The target was a transcriptional regulator: MSSPTEATIIRIEEDQTLRYLEGFKLVVDTLMENLIESDLVIFKMRFLEAGMTWEDVAEKLNKTTRYINSRRKVIAKRFIELKGY

The starting antibody Fv, with VH and VL each numbered sequentially, was: VH: QVQLVQSGAEVKKPGSSVKVSCKASGGTFNDYGIGWVRQAPGQGLEWVGSVVPSYGTTNYARKFQGRVTITADKSSNIAYMELTSLRFEDTAVYYCAREPILMVPFFGPVPLYYLDVWGQGTTVTVSS VL: QSALTQPPSASGSPGQSVTISCTGTYNDDDDYDIGSWYQQHAGKVPKLMIFEVNKRPSGVPDRFSGSKSGNTASLTVSGLQAEDEADYYCSSDDDDGKTMVFGGGTKLTVL

Predicted starting complex, target first:
């Protein structure tokens, strides 16, 4: 299928992808450890429950869409800080 | 330094349409939204709508829903606002302005709801 | 669409401090971001003076400050100068969390 050189190049690309995914997981794990409890609930509902939109989260928590979008902004800023931008 | 440069003044008749352009120079629309704000003579600022060029996402003020279309061409760094069925009260200066947004994986664009760089304005006059 | 209420006018003498208020509508939770202020001199384009409640863009003098208490944001101009005579607008996101709204504007006169 591929030459030894081609196979080596493919493995290098796969290793780079794995490093990106491991870095992403670390940021997400750290984010979840550092969010205040109410924001952690919002984050989990949005990303760990199938089919739940930000609007669904607002409805389920009996909060306004504006409130949830404000917390979305806070969570997003925290993610960017942890990513190292 | 990014600058927003808008198309020239327009004189239009009631019932017609206007399309105003807004070009970014010295930078790109990447990681930004473009908002449109108008100001009628002697009046305050009124938000019309916005586009996030990277996502194609638009939002319009309820007052303009159905009459405004905001688009962007990311490759040329030009945004457009088209307002149809013009009325005398649409006479105003129309500004484009840049909105910082947060680009976070899985979140989609997260607008920050402030306008940091403004175009020079385009005067639209609706008269018969 | 919710409204942001500003006084129509404010005034002060050179060297004084003036505070302009911006009150949002109904709000049942803290940390809403009623958060930007724009200065507009007559015949000129608006300029961002304050964002995210209390932050200044580069080049804006530190005599312009922002604050918030409850659903009321405030712009304070200290050491008032003649060049501060302008219209001032507050802005925030609307109740739908997708659109923006401006206050009606406050004409600041320097006496």
């Amino acid at each position: 299928m591929s030459s030894p050189t081609e196979a080596t190049i493919i493995r290098i690309e796969e290793d780079q992808t794995l490093r990106y995914l491991e870095g992403f997981k670390l940021v997400v794990d750290t984010l979840m450890e550092n969010l205040i409890e109410s924001d952690l609930v919002i984050f989990k509902m949005r990303f760990l429950e199938a089919g739940m939109t930000w609007e669904d989260v607002a409805e389920k928590l009996n909060k306004t869409t504006r409130y949830i979008n404000s917390r979305r902004k806070v969570i997003a800023k925290r993610f960017i800080e942890l990513k190292g931008y | 330094q990014v600058q927003l440069v808008q198309s020239g003044a327009e004189v239009k008749k009631p019932g017609s349409s206007v399309k105003v352009s807004c070009k970014a120079s010295g930078g790109t629309f990447n990681d930004y939204g473009i908002g449109w704000v108008r100001q009628a003579p002697g009046q305050g600022l009124e938000w019309v709508g916005s586009v996030v060029p990277s996502y194609g996402t638009t939002n319009y003020a309820r007052k303009f829903q159905g009459r405004v279309t905001i688009t962007a061409d990311k490759s040329s760094n030009i945004a457009y606002m088209e307002l149809t069925s013009l009325r005398f009260e649409d006479t105003a200066v129309y500004y484009c302005a840049r909105e910082p947004i947060l680009m976070v994986p899985f979140f989609g664009p997260v607008p920050l709801y402030y306008l940091d760089v403004w175009g020079q304005g385009t005067t639209v006059t609706v008269s018969s | 669409q919710s409204a942001l209420t500003q006084p129509p006018s404010a005034s002060g003498s050179p060297g004084q401090s003036v505070t302009i208020s911006c009150t949002g509508t109904y709000n049942d939770d803290d940390d809403y971001d009623i958060g930007s202020w724009y200065q507009q001199h007559a015949g000129k384009v608006p300029k961002l003076m304050i964002f995210e409640v209390n932050k200044r863009p580069s080049g804006v003098p530190d005599r312009f400050s922002g604050s918030k208490s409850g659903n009321t944001a405030s712009l304070t101009v200290s050491g008032l100068q003649a060049e501060d005579e302008a219209d001032y607008y507050c802005s925030s996101d609307d109740d739908d969390g997708k659109t923006m709204v401006f206050g009606g504007g406050t004409k600041l006169t320097v006496l």

Nothing was assayed; all structures and effects on binding are model predictions.

Against the target, the VH V110R and VL D31Y variant was predicted to perform far worse than the starting template. VH V110 had packed on target R72 and K73, and VL D31 had formed a salt bridge with target R71. The variant could not be placed reliably. Adding positive charge while removing an acid probably suited this basic helix poorly.

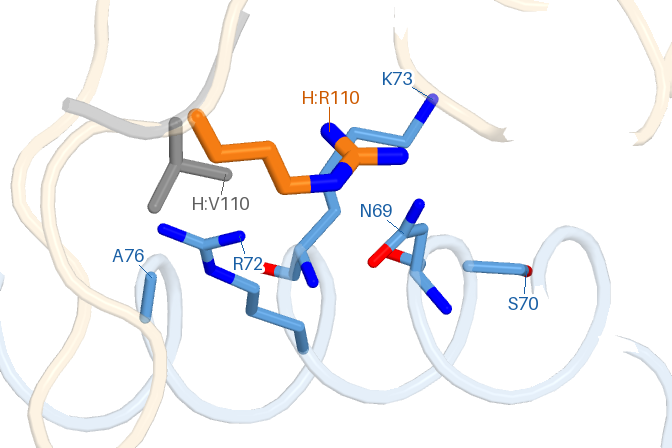
VH V110R, laid onto the template's pose, near target R72, K73 and A76, with the old side chain gray, the new one orange and target residues blue. Here and below, any dashes link polar atoms that lie close in one sampled model; the description keeps to bonds found in a majority of the models.

The VH S54I and L112T variant, set against the template, was a roughly equivalent binder in the model and was not kept. VH position 54, in CDR-H2, made no lasting contact with either side chain. In CDR-H3, T112 preserved leucine's packing on target K73 and added a backbone hydrogen bond to it. VL Y32 also came to rest on target S70, but these additions brought no evident gain.

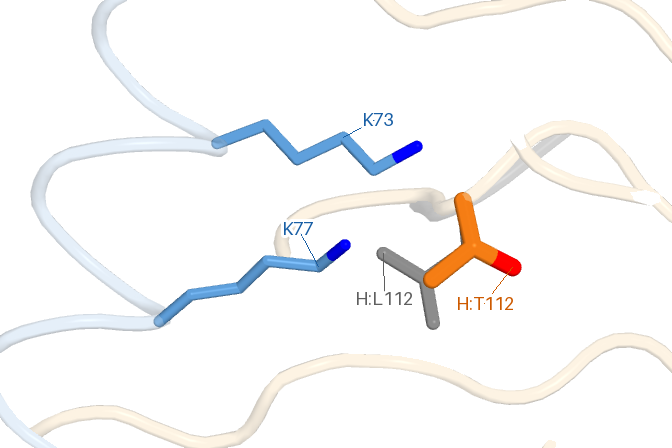
VH L112T beside target K73 and K77.

The VH P105A and F106N variant was predicted to bind worse than the template. In CDR-H3, P105 had lain against target F24 and F79, and F106 against target F24 and F47. No dependable pose emerged. Losing proline's rigidity, putting an amide against aromatic rings, or both could explain the decline.

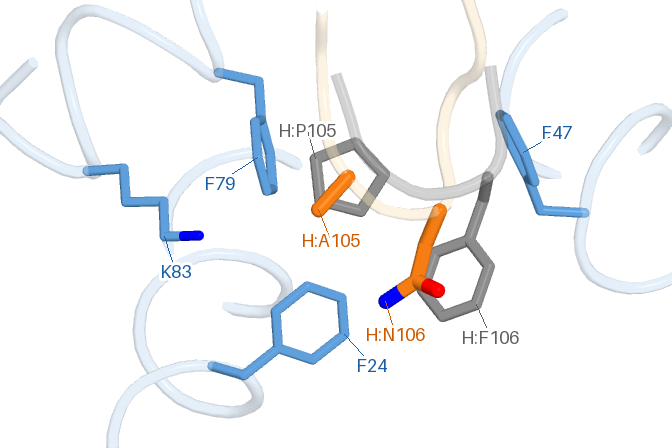
VH P105A and F106N near target F24, F47 and F79.

The VH F107R and VL D33S variant performed worse than the template in the prediction. VH F107 had nestled among target F43, F47, W54, R72, I75 and A76, its backbone hydrogen-bonded to R72, while VL D33 had paired with target K73. The new binding mode was uncertain, but a charge in that largely hydrophobic pocket and the loss of an acid were both plausible costs.

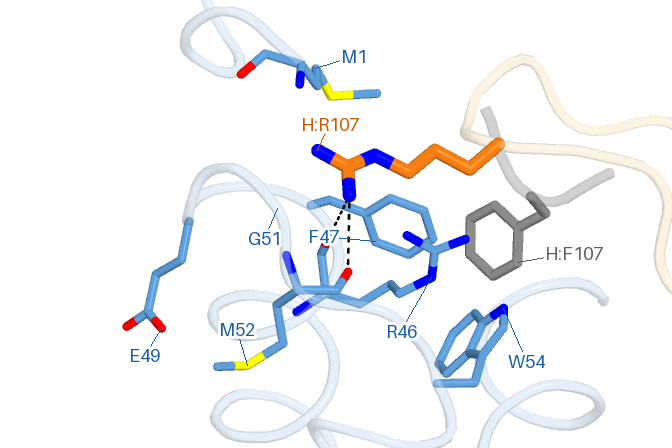
VH F107R near target R46, F47 and W54.

Set against the template, the variant with VH L102E, VH F106Q and VL Y32R was a far weaker predicted binder. VH L102 had packed on target A76, K77 and I80, whereas VL Y32 had only grazed target R66. With no trustworthy pose, the suspects included another polar replacement of VH F106 and an arginine facing a basic surface.

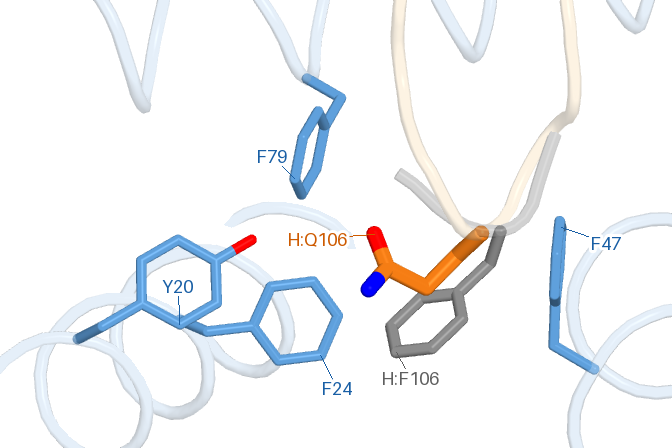
VH F106Q near target F24, F47 and F79.

The VH F106R and L112V variant was expected to bind worse, and its position on the target was unresolved. The original residues had touched target F24 and F47, and target K73, respectively. Since VH position 112 had already tolerated threonine, which is similar in size to valine, the lost aromatic ring was the likelier cause.

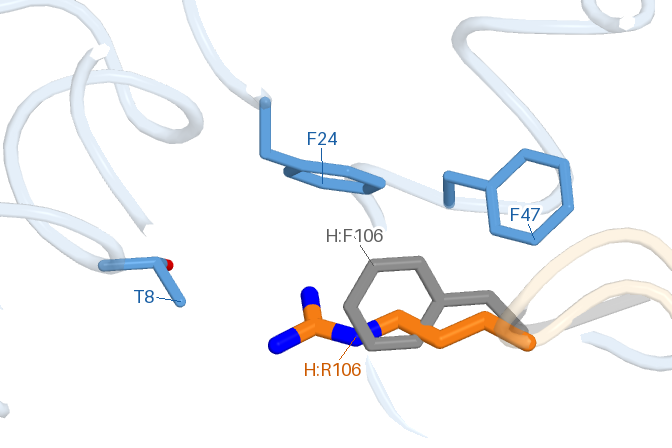
VH F106R near target F24 and F47.

The VH L102N and VL Y26W variant was predicted to perform better and became the template. VH N102 retained only target I80 among leucine's partners. In CDR-L1, W26 packed on target R66, where tyrosine had made no stable contact; a broad indole can lie well against arginine. VL D28 and D29 gained salt bridges to target R66 and R71. VH Y113 replaced L112 against target K73, while VH P109 and V110 let go of target R72. The benefit could not be assigned to either substitution alone.

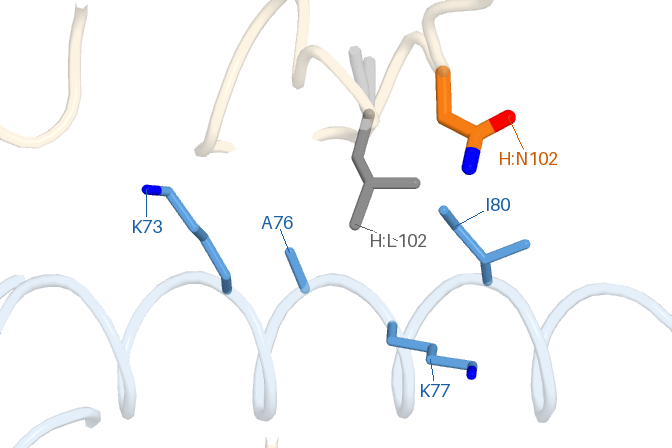
VH L102N beside target K73, A76, K77 and I80.

Compared with this template, the variant with VH V110A, VL D28L and VL D29Y was a far weaker binder in the model. VH A110 lost valine's contact with target A76. VL L28 gave up the salt bridge to target R66, and VL Y29 traded the one to target R71 for packing on target Y67. VL D33 also stopped packing on target K77. The new aromatic contact apparently could not offset the lost charge pairing and packing.

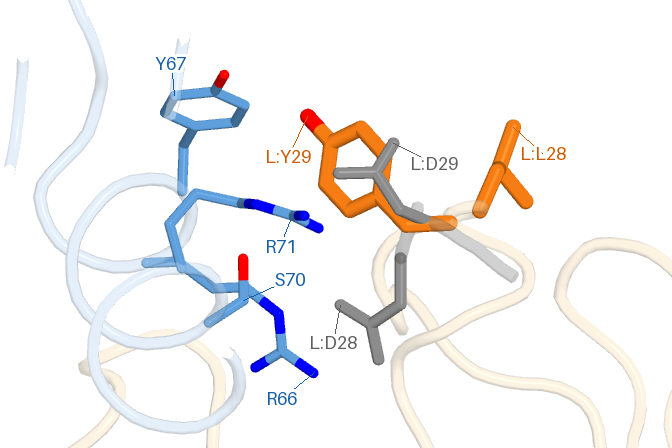
VL D28L and D29Y near target R66, Y67 and R71.

The variant with VH P105L, VL W26N and VL Y32D was predicted to bind far worse. In the template, VH P105 only brushed target F79, VL W26 lay on target R66, and VL Y32 packed on target S70 and K73, hydrogen-bonding to the lysine. No reliable pose was found, and changed loop geometry could not be separated from the loss of the aromatic side chains.

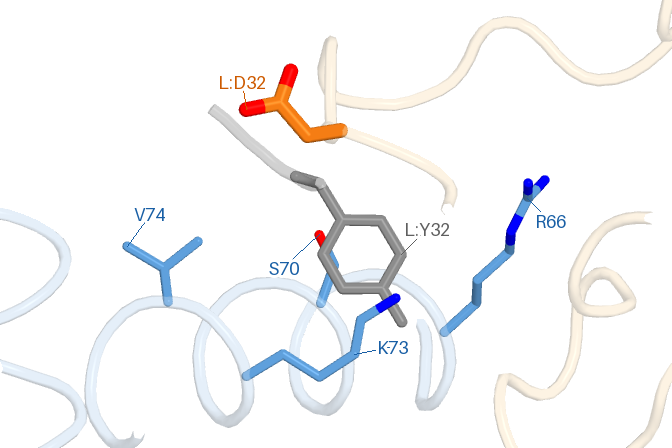
VL Y32D near target R66, S70 and K73.

Against the target, the VH F106V and VL D28F variant performed far worse by prediction. VH F106 had spanned target F24, F43, F47 and F79, and VL D28 had paired with target R66. The new pose was doubtful. Valine, although hydrophobic, was perhaps too short for that aromatic cluster, but the missing acid may also have mattered.

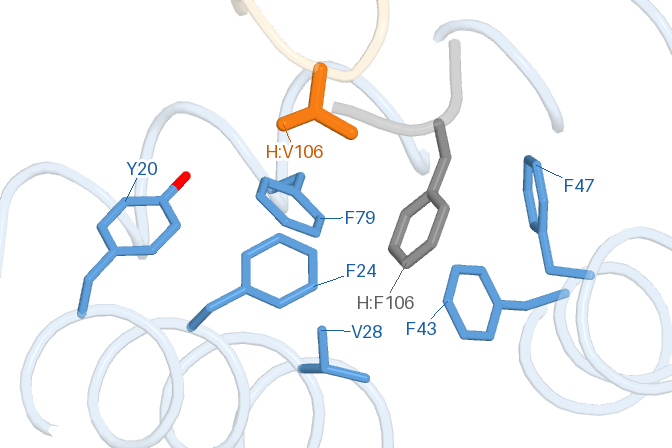
VH F106V, laid onto the template's pose, near target F24, F43, F47 and F79.

The VH F107N and VL D31G variant, set against the template, was a far weaker predicted binder and had no convincing pose. VH F107 had filled the pocket around target F47, W54 and I75. VL D31, although close to acidic target D39, had paired with target R71 and packed on target V74. A small amide probably filled the pocket poorly, while glycine offered no side chain at all.

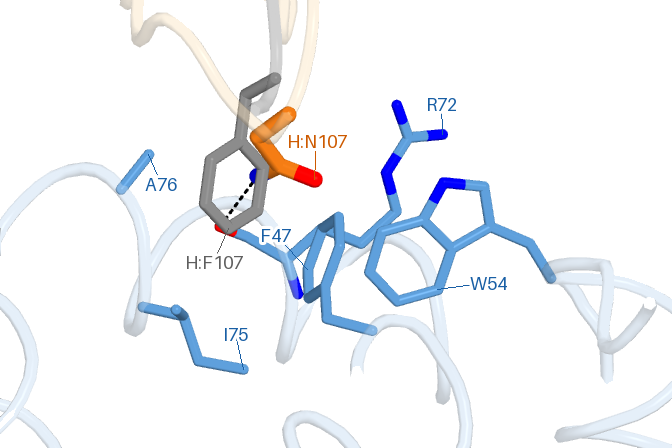
VH F107N near target F47, W54 and I75.

The variant with VH F107M, VL Y32D and VL I34T was predicted to bind better and became the template. Flexible, nonpolar VH M107 kept phenylalanine's contacts with target F47, W54, R72, I75 and A76. VL D32 replaced tyrosine's contacts with a hydrogen bond to target S70 and a salt bridge to target K73. VL T34 also hydrogen-bonded to K73, which isoleucine had not engaged. These polar contacts may have outweighed the loss of the VL D28 and D29 salt bridges and of VL D31's packing. VL Y32D had also appeared in a much poorer variant, so its companions evidently mattered.

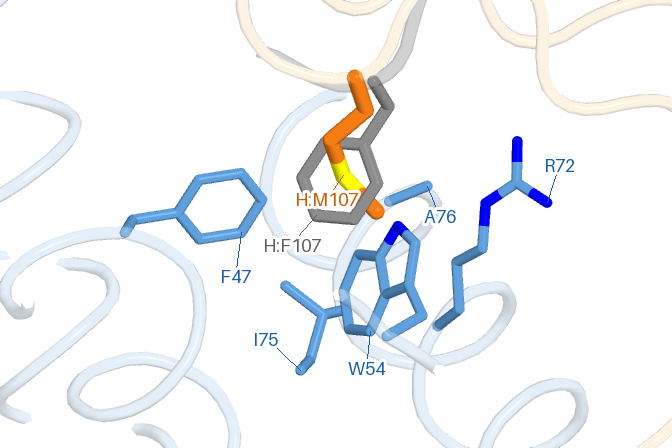
VH F107M among target F47, W54, R72, I75 and A76.

The VL D30Y and G97D variant performed on par with the template in the model and was not carried forward. VL Y30 exchanged a hydrogen bond to target S70 for packing on target R66, Y67 and S70. In CDR-L3, D97 formed a salt bridge with target R72, which glycine had scarcely reached. VL D32 added packing on target K73, but VL K98 now sat near R72, a repulsion that may have offset the gains.

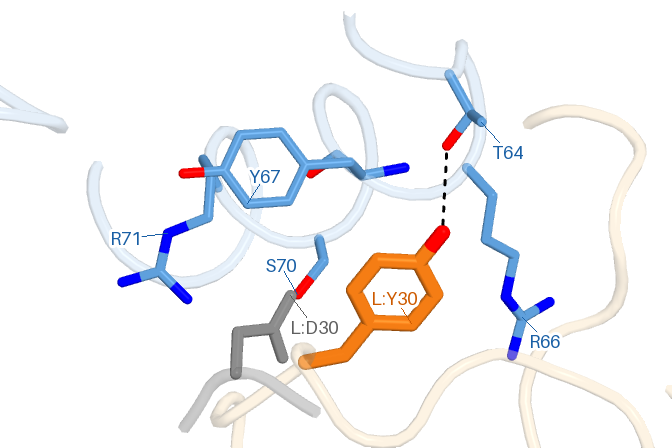
VL D30Y beside target R66, Y67 and S70.

Set against the template, the variant with VH N102S, VL W26Y and VL D33E was a far weaker predicted binder. VH S102 only skimmed target I80, and VL Y26 largely lost tryptophan's packing on target R66. VL E33 kept the salt bridge to target K77. VL D29 and D31 gained bridges to target R71 and R78, and D31 packed on target V74 again, so thinner packing at the substituted positions seemed the likelier explanation.

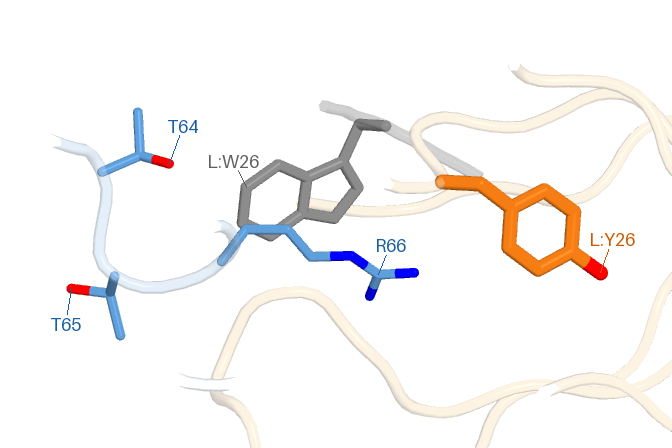
VL W26Y beside target T64, T65 and R66.

The variant with VH P100V, VH M107F and VL W26Y was expected to bind far worse. VH position 100 stayed clear of the target. VH F107 occupied methionine's pocket, adding target F43 and exchanging packing on target R72 for a backbone hydrogen bond. VL Y26 still packed on target R66, and VL D29 regained target R71. These contacts did not explain the drop; losing proline may have altered CDR-H3.

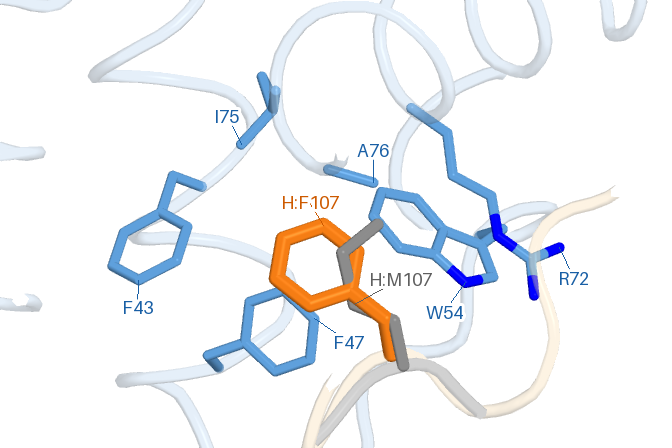
VH M107F among target F43, F47, W54 and R72.

The variant with VH V110T, VL D32Y and VL D94S was predicted to perform far worse than the template. VH T110 kept target K73 and A76 and added R72, while VL position 94 remained marginal to target R66. VL Y32 packed on R66, abandoning aspartate's bonds to target S70 and K73. VH N102 and L112 gained contacts with K73, and N102 with target A76, but VH Y113 left K73 and VH P105 left target F24 and F79. The lost polar bonds and weaker aromatic packing probably both contributed.

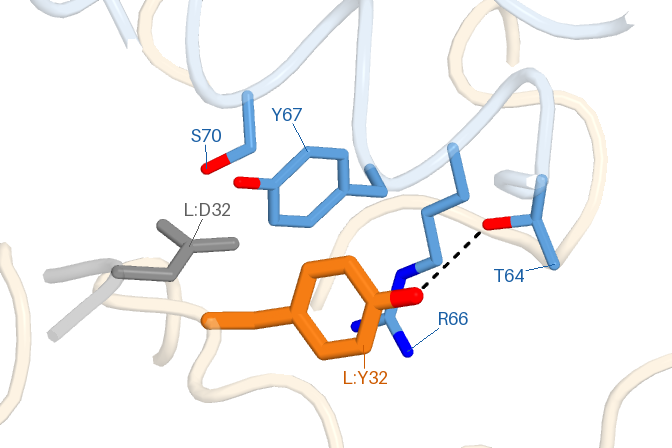
VL D32Y near target R66, Y67 and S70, with the template laid onto the variant's pose.

The best design carried VH L102N and F107M with VL Y26W, Y32D and I34T. It was predicted to bind far better than the start, with moderate confidence in its interface. Its sequence was: VH: QVQLVQSGAEVKKPGSSVKVSCKASGGTFNDYGIGWVRQAPGQGLEWVGSVVPSYGTTNYARKFQGRVTITADKSSNIAYMELTSLRFEDTAVYYCAREPINMVPFMGPVPLYYLDVWGQGTTVTVSS VL: QSALTQPPSASGSPGQSVTISCTGTWNDDDDDDTGSWYQQHAGKVPKLMIFEVNKRPSGVPDRFSGSKSGNTASLTVSGLQAEDEADYYCSSDDDDGKTMVFGGGTKLTVL

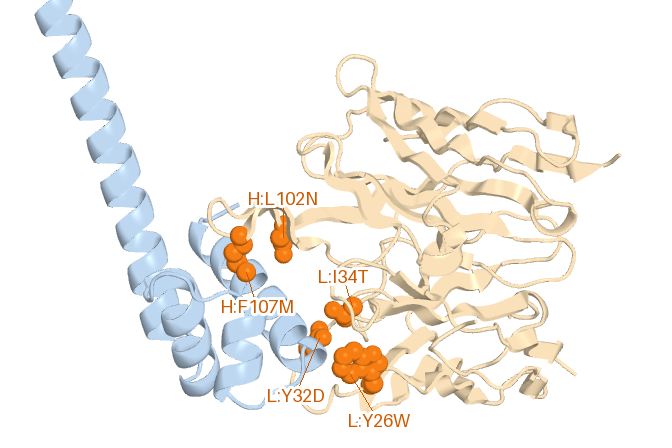
The final complex, with the target pale blue, the binder pale orange and side chains that differ from the start as orange spheres.

The predictions favored a hydrophobic CDR-H3 tip on the target's aromatic face: VH V104 against target A76, F79 and I80, VH P105 and F106 against the cluster around target F24, and a large nonpolar residue such as methionine at VH 107, beside target F47 and W54. On the basic helix, they favored acidic and hydroxyl side chains: VL D30 and D32 at target S70, VL D32, T34 and D93 at target K73, and VL D33 and E52 at target K77. Target R66 was best served by VL W26 and D93. Although no substitution was tested alone, the predictions argued against polar, charged or small residues at VH 106 and 107, replacing the CDR-H3 prolines, adding arginine opposite the basic helix, and stripping several acids from the light chain.